# Mutations at the interface between an antibody Fv and Acinetobacter TrbM

A histidine, able both to form hydrogen bonds and to stack against rings, sits in a loop beside several helices of the Acinetobacter protein TrbM. This loop and these helices formed the site for an antibody Fv. All structures and binding outcomes described here were predicted by computation, and none was measured.

Target sequence, possibly a single domain: MNKIFLTCLVVVCSSISNAKVETVKLEDCKDNADLLGYVTSIQGICGLHVDQQSKLMQYINQTNRKCIATYGEKSMANATKMGIFSVKAEMDDVGRNSTCARALQDYSEFFDFKR

Starting Fv: VH: DVQLQESGPSLVKPSQTLSLTCSVTGDSVSNQYWSWIRKFPGNRLEYMGYVYTDTIIYYNPSLKSRISITRDTSKNQYYLDLNSVTTEDTATYYCANVDLDYWGQGTLVTVSA VL: DIVLTQSPATLSVTPGNSVSLSCRASQSIVLFLHWYQQKSHESPRLLIKFNFLLESGIPSRFSGSGSGTDFTLSINSVETEDFGMYFCQQTFLEPLTFGGGTKLEIK

This is the structural model for those sequences.
């Protein structure tokens, strides 16, 4: 009786552990999706262009595809919405010029920096 | 409150160059990416390209080497030149910023012999 | 190129009823889809950015839903000023592309 019960618990625990070992961290996926939403949203507000063919953007988009495969498209889209909304919230709080200046200071590698 | 205004000819003959001007008010032309879009008869829209600086420029591959988009910061204007036009280039031409939330009124250009 | 397919091509509706307009992308564009209205003899007017951000001055009866490849513009209780063309547009990959449009007309 107890041996059959213990065997089932061990098998279940092993399956759970194996699944956890192969997954990418959800928080890293959410951070990547959020960043994607942020930088693409800055393009529209500040009149800057995000080069989707850059190595940096290819890496971010590839990571987002892997994260979608692991955690689902809806979960990653919700994280991307948070990035988009964070730009809108900053715009509403401090205005376009301050939002765009901070974006260029902190995220210049995504955009053509003013030269 | 950015405002855009297209100007140029309404009639161009085949094989000529179509040249349009967009005048920008309410922002400096040096501060944004600026686009040209056209709408064909039958409601098909085509994104033609953008300009940001004299060297940061994008052209839709469908237009290849026929298109040139340039700017003049002293006049606060940017321009479209489309070479070797045919009747298939008949369309309403719009200037707009790159995220397409500011549009000009549009100008119909007819290419006809 | 990313192809955007809008359906139906024409949608007839009696004012006061609600409608849904479809835009389907040939590959995932995440949320980088925008909706425009164009009335006769006017320039396109941006309605919704990223399929969820309603532009300033656009009535709350307009909303977007979906992500990835399947997107919907909904108009709750259509008003007479809503008739015209509706276009979707993607900004995920160059070249930037538009859908073929849906004409919303009075039934």
């Amino acid at each position: 009786m107890n041996k059959i019960f213990l065997t089932c618990l061990v098998v279940v625990c092993s399956s759970i552990s194996n699944a956890k070992v192969e997954t990418v961290k959800l928080e890293d996926c959410k951070d990547n999706a959020d960043l994607l939403g942020y930088v693409t949203s800055i393009q529209g507000i500040c009149g800057l262009h995000v080069d989707q063919q850059s190595k940096l953007m290819q890496y971010i988009n590839q990571t987002n595809r892997k994260c979608i495969a692991t955690y689902g498209e809806k979960s990653m889209a919700n994280a991307t919405k948070m990035g988009i909304f964070s730009v809108k919230a900053e715009m509403d709080d401090v205005g376009r010029n301050s939002t765009c200046a901070r974006a260029l200071q902190d995220y210049s590698e995504f955009f053509d920096f003013k030269r | 409150d950015v405002q855009l205004q297209e100007s140029g000819p309404s009639l161009v003959k085949p094989s000529q160059t179509l040249s349009l001007t967009c005048s920008v008010t309410g922002d400096s032309v040096s501060n944004q990416y600026w686009s040209w879009i056209r709408k064909f008869p039958g409601n098909r829209l085509e994104y033609m390209g953008y300009v940001y600086t004299d060297t940061i420029i994008y052209y839709n591959p469908s237009l290849k080497s026929r298109i040139s988009i340039t700017r003049d910061t002293s006049k606060n204007q940017y321009y479209l030149d489309l070479n070797s036009v045919t009747t298939e280039d008949t369309a309403t031409y719009y200037c707009a910023n790159v995220d397409l939330d500011y549009w000009g009124q549009g100008t119909l250009v007819t290419v006809s012999a | 190129d990313i192809v955007l397919t809008q359906s139906p091509a024409t949608l007839s509706v009696t004012p006061g009823n609600s409608v849904s307009l479809s835009c389907r992308a040939s590959q995932s564009i995440v949320l980088f889809l925008h909706w425009y209205q164009q009335k006769s003899h006017e320039s396109p007017r941006l309605l919704i950015k990223f399929n969820f951000l309603l532009e300033s001055g656009i009535p709350s009866r307009f909303s977007g839903s979906g992500s990835g490849t399947d997107f919907t513009l909904s108009i709750n209780s259509v008003e007479t000023e809503d008739f015209g063309m509706y276009f979707c547009q993607q900004t995920f990959l160059e070249p930037l592309t538009f859908g073929g449009g849906t004409k919303l007309e009075i039934k």

Residues are numbered sequentially along each chain. Initially, heavy Y33, heavy Y50 and light E94 met the histidine, target H49, while light CDR-L1 and CDR-L2 laid hydrophobic side chains on the helices. Each variant was compared with its parent, the best design up to that point.

## Light L53V

Light L53, in CDR-L2, packed against target I84. Shortened to valine, it gave an Fv predicted to bind less strongly. No reliable pose emerged, although a shorter, β-branched side chain may reach this helix less well. The leucine was retained.

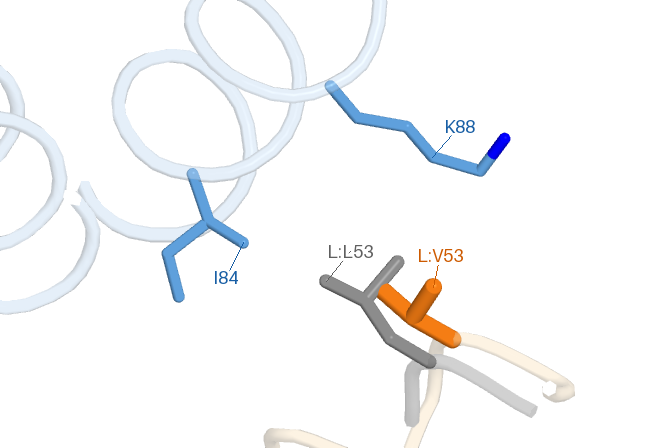
Light L53V beside target I84 and K88, with the old side chain in gray, the new one in orange and target residues in blue. Dashes in these pictures mark polar contacts in a single prediction; a bond that most other predictions lack is treated as absent in the text.

## Heavy Q32R + D99R

Heavy Q32, in CDR-H1, grazed target G47 and R96, and heavy D99, in CDR-H3, lay against target G44. Predicted affinity following the two mutations turned out far lower. The complex could not be modelled with confidence, and neither arginine could be blamed individually. Both were discarded.

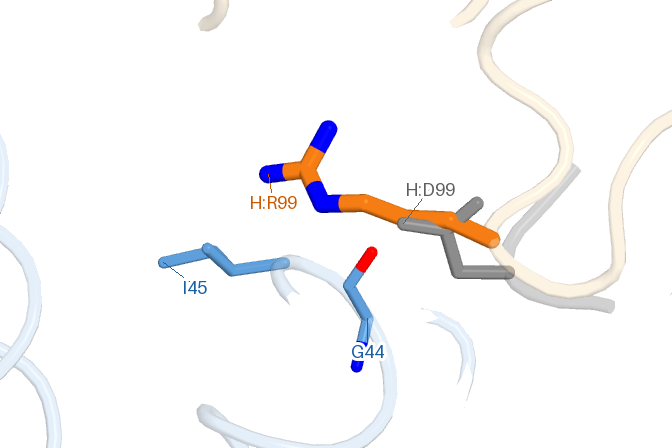
Heavy D99R near target G44 and I45, with the variant laid onto the earlier pose.

## Heavy Y102D

Heavy Y102, in CDR-H3, had no steady contact with the target. With aspartate in place, modelled binding was about the same as for the parent. The aspartate found no partner either, consistent with a position outside the interface, although light F32 lost its packing on target L36. The parent was kept.

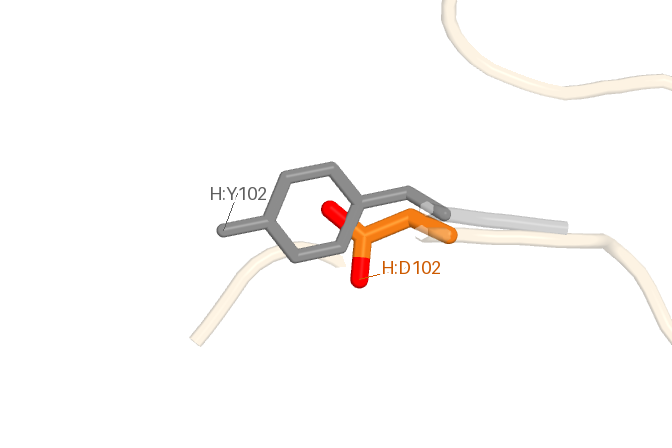
Heavy Y102D, with no target residue close enough to be drawn.

## Heavy T55D + V98S

Neither heavy T55, in CDR-H2, nor heavy V98, in CDR-H3, touched the target consistently. Mutated at both positions, the Fv was predicted to bind far more strongly. D55 now brushed target F113, and S98 brushed target G44, I45 and R96. A small polar residue may suit the backbone around G44, but such faint contacts hardly explained the gain, and neither mutation was tested alone. This variant became the parent.

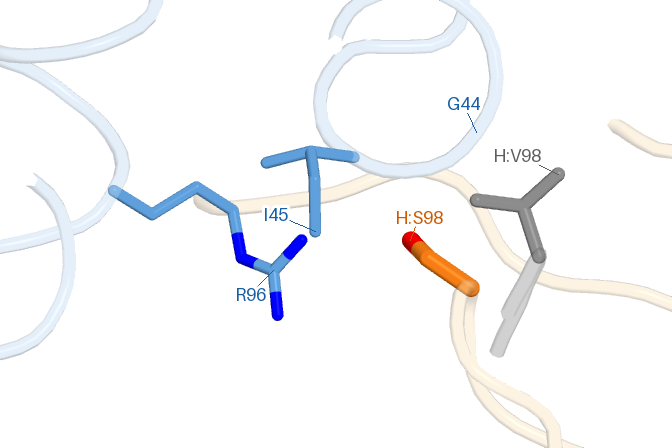
Heavy V98S near target G44, I45 and R96, with the old binder laid onto the new pose.

## Light L31G

Light L31, in CDR-L1, rested on target A77, T80, K81 and I84, along one face of a helix. Computed affinity after its replacement by glycine was far lower, and the pose became uncertain. Glycine probably left this face uncovered and may also have loosened the CDR loop. The mutation was dropped.

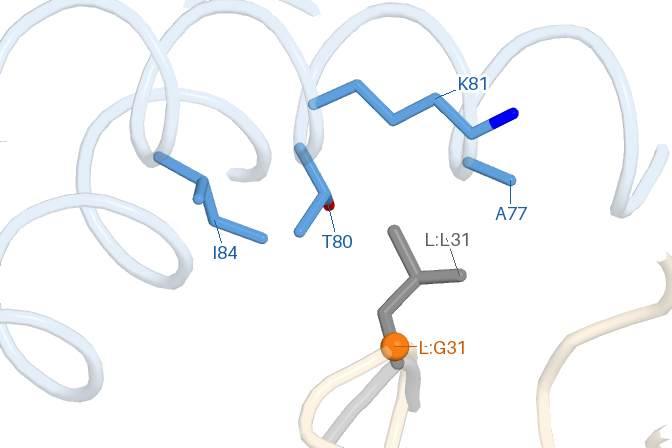
Light L31G beside target A77, T80, K81 and I84.

## Light F32Y

The neighbouring light F32 packed on target G37, T40 and I84. With tyrosine in place, predicted binding was far weaker than for the parent. Y32 packed on target L36 and T40 and formed hydrogen bonds to T40 and the L36 backbone, while heavy D27 gained a salt bridge to target R96. The new bonds may not have repaid the cost of burying a hydroxyl and losing the G37 and I84 contacts. Phenylalanine stayed.

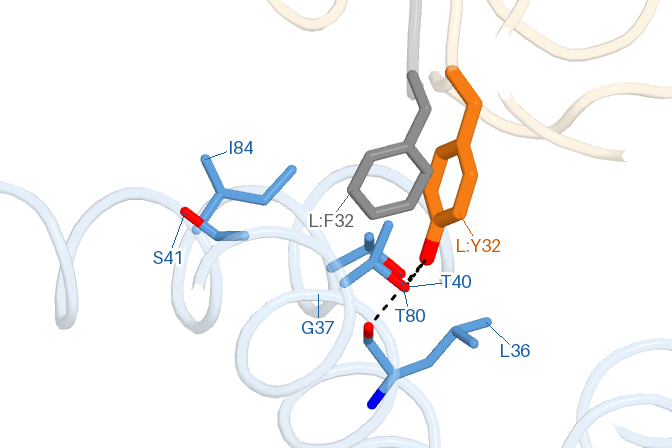
Light F32Y among target L36, G37, T40, S41, T80 and I84.

## Heavy Q32R + I57T

Heavy Q32 by now packed against target R96, and heavy I57, in CDR-H2, only skimmed target R115. Carrying both mutations, the Fv was expected to bind far more strongly. R32 formed hydrogen bonds to target N97 and the backbone of target C46 and packed on G47, despite lying near the like charge of R96. T57 made no steady contact. Heavy D27 gained a salt bridge to target R96, heavy Y33 a backbone hydrogen bond with target G47, and heavy Y52 packing on target H49.

Arginine's reach and hydrogen-bond donors plausibly suited this loop, though its effect was not separated from that of I57T. The result also cast suspicion on D99R in the earlier pair. Both new mutations were carried forward.

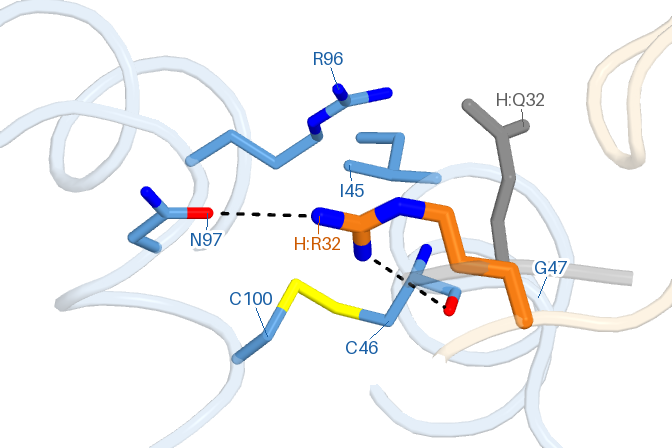
Heavy Q32R near target C46, G47, R96 and N97, with the old binder laid onto the new pose.

## Light F92N

Light F92, in CDR-L3, made only glancing contact with target L36, Q52 and N61. Predicted affinity following the mutation to asparagine was essentially unchanged. N92 had no steady contact, light E94 lost its hold on target Q52, and light L31 gained packing on target I84. The ring apparently contributed little at this edge of the site. The parent stood.

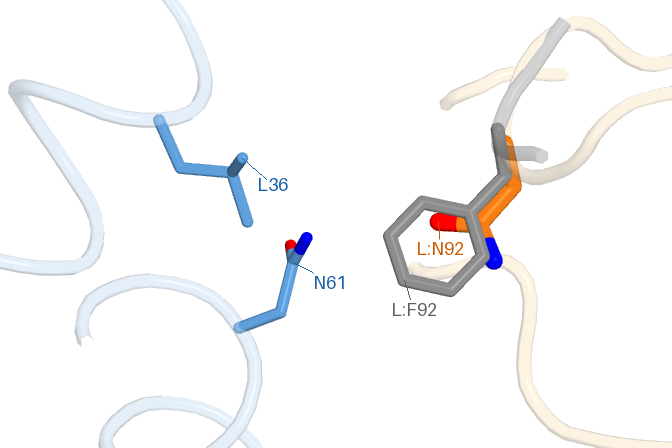
Light F92N near target L36 and N61.

## Heavy Y50R

Heavy Y50, in CDR-H2, formed a hydrogen bond to target H49. With arginine there, modelled binding was far weaker than for the parent. R50 scarcely reached the histidine, which bonded to heavy Y52 instead. Heavy D99 exchanged its backbone bond with target G44 for a bond to the I45 backbone, heavy Y33 left target L48, and the salt bridge from heavy D27 disappeared. A flexible, positively charged residue seemed to unsettle the surrounding interface, and it was not adopted.

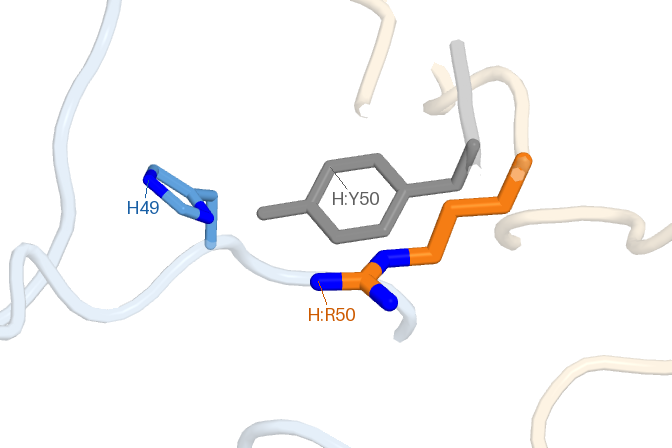
Heavy Y50R beside target H49.

## Heavy D27Q

Heavy D27, in CDR-H1, formed the salt bridge with target R96. Given glutamine instead, the Fv was predicted to bind less strongly. Q27 made no steady contact, and light E94 lost target Q52, although heavy Y50 gained packing on target H49. Loss of the charge pair was the likeliest cause, perhaps compounded by heavy R32 lying close to the same target arginine. Aspartate was kept.

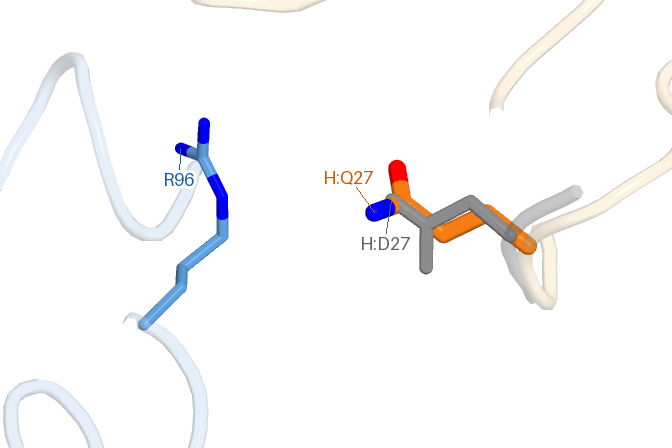
Heavy D27Q near target R96.

## Light F50L

Light F50, in CDR-L2, packed on target S41 and I84, spanning two helices. Computed affinity following the mutation to leucine turned out far lower. L50 touched the same two residues, and light F92 and L93 gained packing on target N61 and Q52, respectively. However, heavy I56 lost target H49, and heavy D99 lost its backbone bond with target G44 and its packing on I45. The smaller side chain may have let the Fv shift across the site. The parent was unchanged.

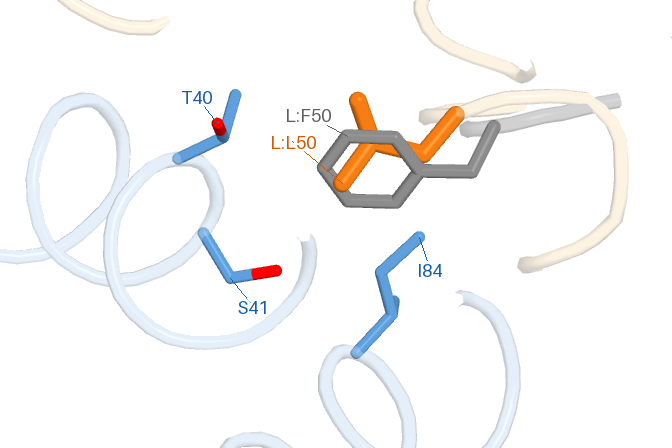
Light F50L beside target T40, S41 and I84.

## Light F50M

The same phenylalanine, lying on target S41 and I84, was also replaced by methionine. With this mutation in place, predicted binding was far weaker than for the parent. M50 packed on target T40 and I84, and light L31 and F32 also closed on I84, but heavy Y52 and I56 lost target H49, and light S28 lost its hydrogen bond to target E73. Together, the two substitutions suggested that hydrophobicity was insufficient without a broad, rigid ring. F50 remained.

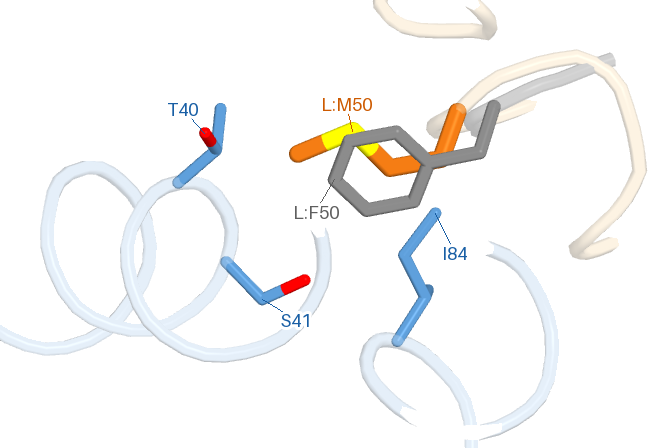
Light F50M beside target T40, S41 and I84.

## Light V30L

Light V30, in CDR-L1, packed against target T80. Lengthened to leucine, it gave an Fv predicted to bind more strongly. L30 reached target I68, M76 and A77, although light L31 lost its contact with T80. The extra carbon probably allowed it to cover a nonpolar patch beyond the reach of valine. This variant became the parent.

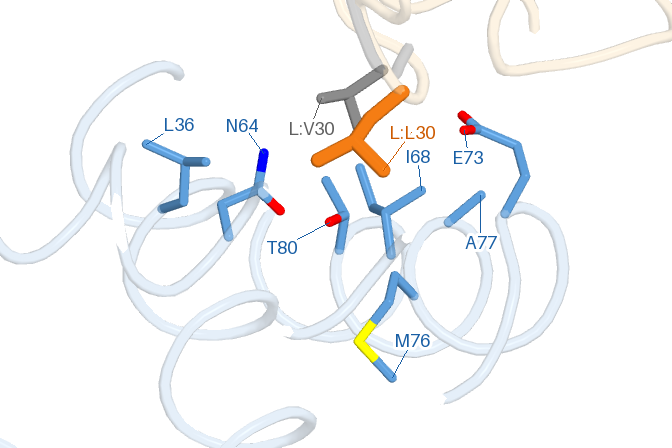
Light V30L among target L36, N64, I68, E73, M76, A77 and T80.

## Heavy D99W

Heavy D99 packed on target G44 and I45 and shared a backbone hydrogen bond with G44. Modelled affinity following the mutation to tryptophan was far lower. W99 retained the packing but lost the bond; elsewhere, heavy Y52 gained contact with target D112 and light E94 lost target Q52. Bulk probably hindered the close approach of the two backbones, which would also fit the earlier variant containing D99R. The mutation was discarded.

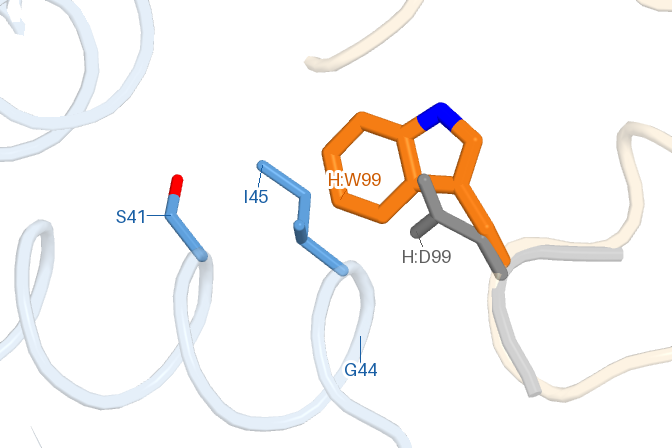
Heavy D99W against target S41, G44 and I45.

## Heavy Y52F

Heavy Y52, in CDR-H2, lay against target L48 and H49. With phenylalanine in place, predicted binding was about the same as for the parent. F52 preserved both contacts and added target F113, suggesting that the ring did the packing and the hydroxyl mattered little. The parent was retained.

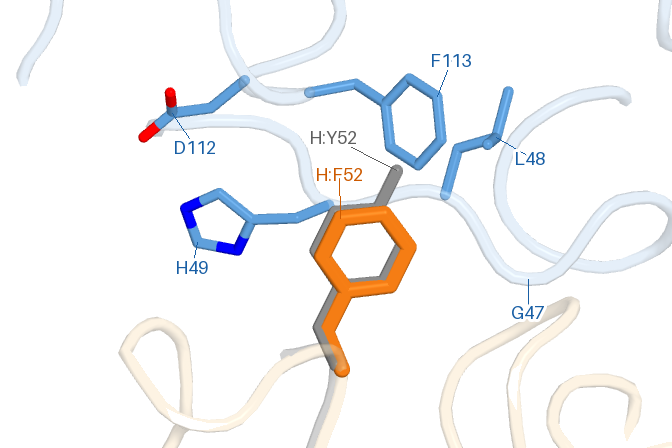
Heavy Y52F near target G47, L48, H49, D112 and F113.

## Heavy Y50L

Heavy Y50 still held its hydrogen bond to target H49. Mutated here to leucine, the Fv was expected to bind about as strongly as before. L50 and heavy Y33 packed on the histidine, and light E94 formed a hydrogen bond to it. Heavy I56 moved from target H49 to D112, and heavy R32 lost its packing on target G47. The tyrosine's bond thus appeared replaceable, so the cost of Y50R more likely arose from arginine's charge or shape. The mutation was not carried forward.

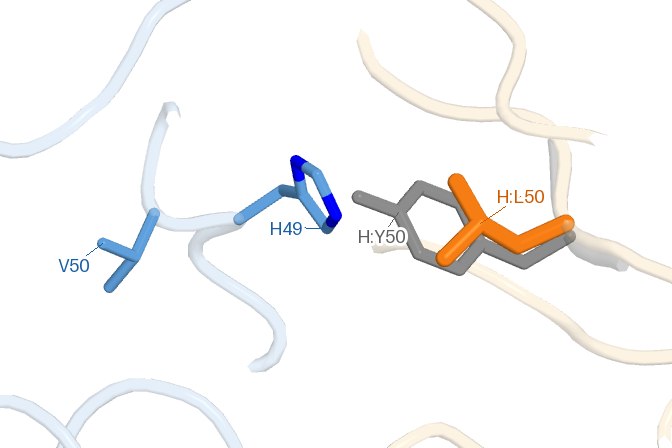
Heavy Y50L beside target H49 and V50.

## What TrbM favored in a binder

The best design was the light V30L variant, which also carried heavy Q32R, T55D, I57T and V98S. Its interface was modelled with confidence, and it was predicted to bind far more strongly than the starting Fv.

Final Fv: VH: DVQLQESGPSLVKPSQTLSLTCSVTGDSVSNRYWSWIRKFPGNRLEYMGYVYTDDITYYNPSLKSRISITRDTSKNQYYLDLNSVTTEDTATYYCANSDLDYWGQGTLVTVSA VL: DIVLTQSPATLSVTPGNSVSLSCRASQSILLFLHWYQQKSHESPRLLIKFNFLLESGIPSRFSGSGSGTDFTLSINSVETEDFGMYFCQQTFLEPLTFGGGTKLEIK

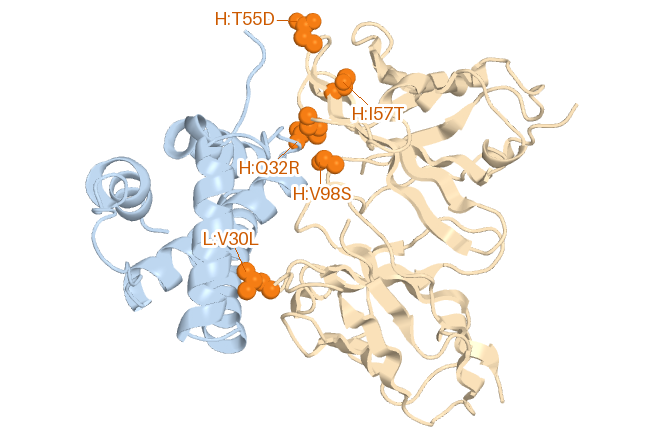
The final complex, with the target in pale blue, the binder in pale orange and side chains that differ from the start as orange spheres.

On the target helices, the predictions favored closely fitted hydrophobic residues from the light chain: leucine at 30 against target I68, M76 and A77, leucines at 31 and 53, and phenylalanines at 32 and 50. They disfavored trimming L31 or L53, adding a hydroxyl to F32, and replacing the F50 ring with an aliphatic chain.

Around target G44 to G47, they favored hydrogen bonds to the backbone. These came from heavy R32, Y33, S98 and D99 in the best design, although R32 and S98 had each entered as half of a pair. Heavy 99 was best kept compact, and heavy 27 acidic opposite target R96. Beside target H49, uncharged residues were accepted, with tyrosine or leucine at heavy 50 and either tested aromatic at heavy 52, while light 92 and heavy 102 tolerated polar replacements. In the heavy chain, the changes to avoid were bulk at 99, loss of the charge at 27 and arginine at 50.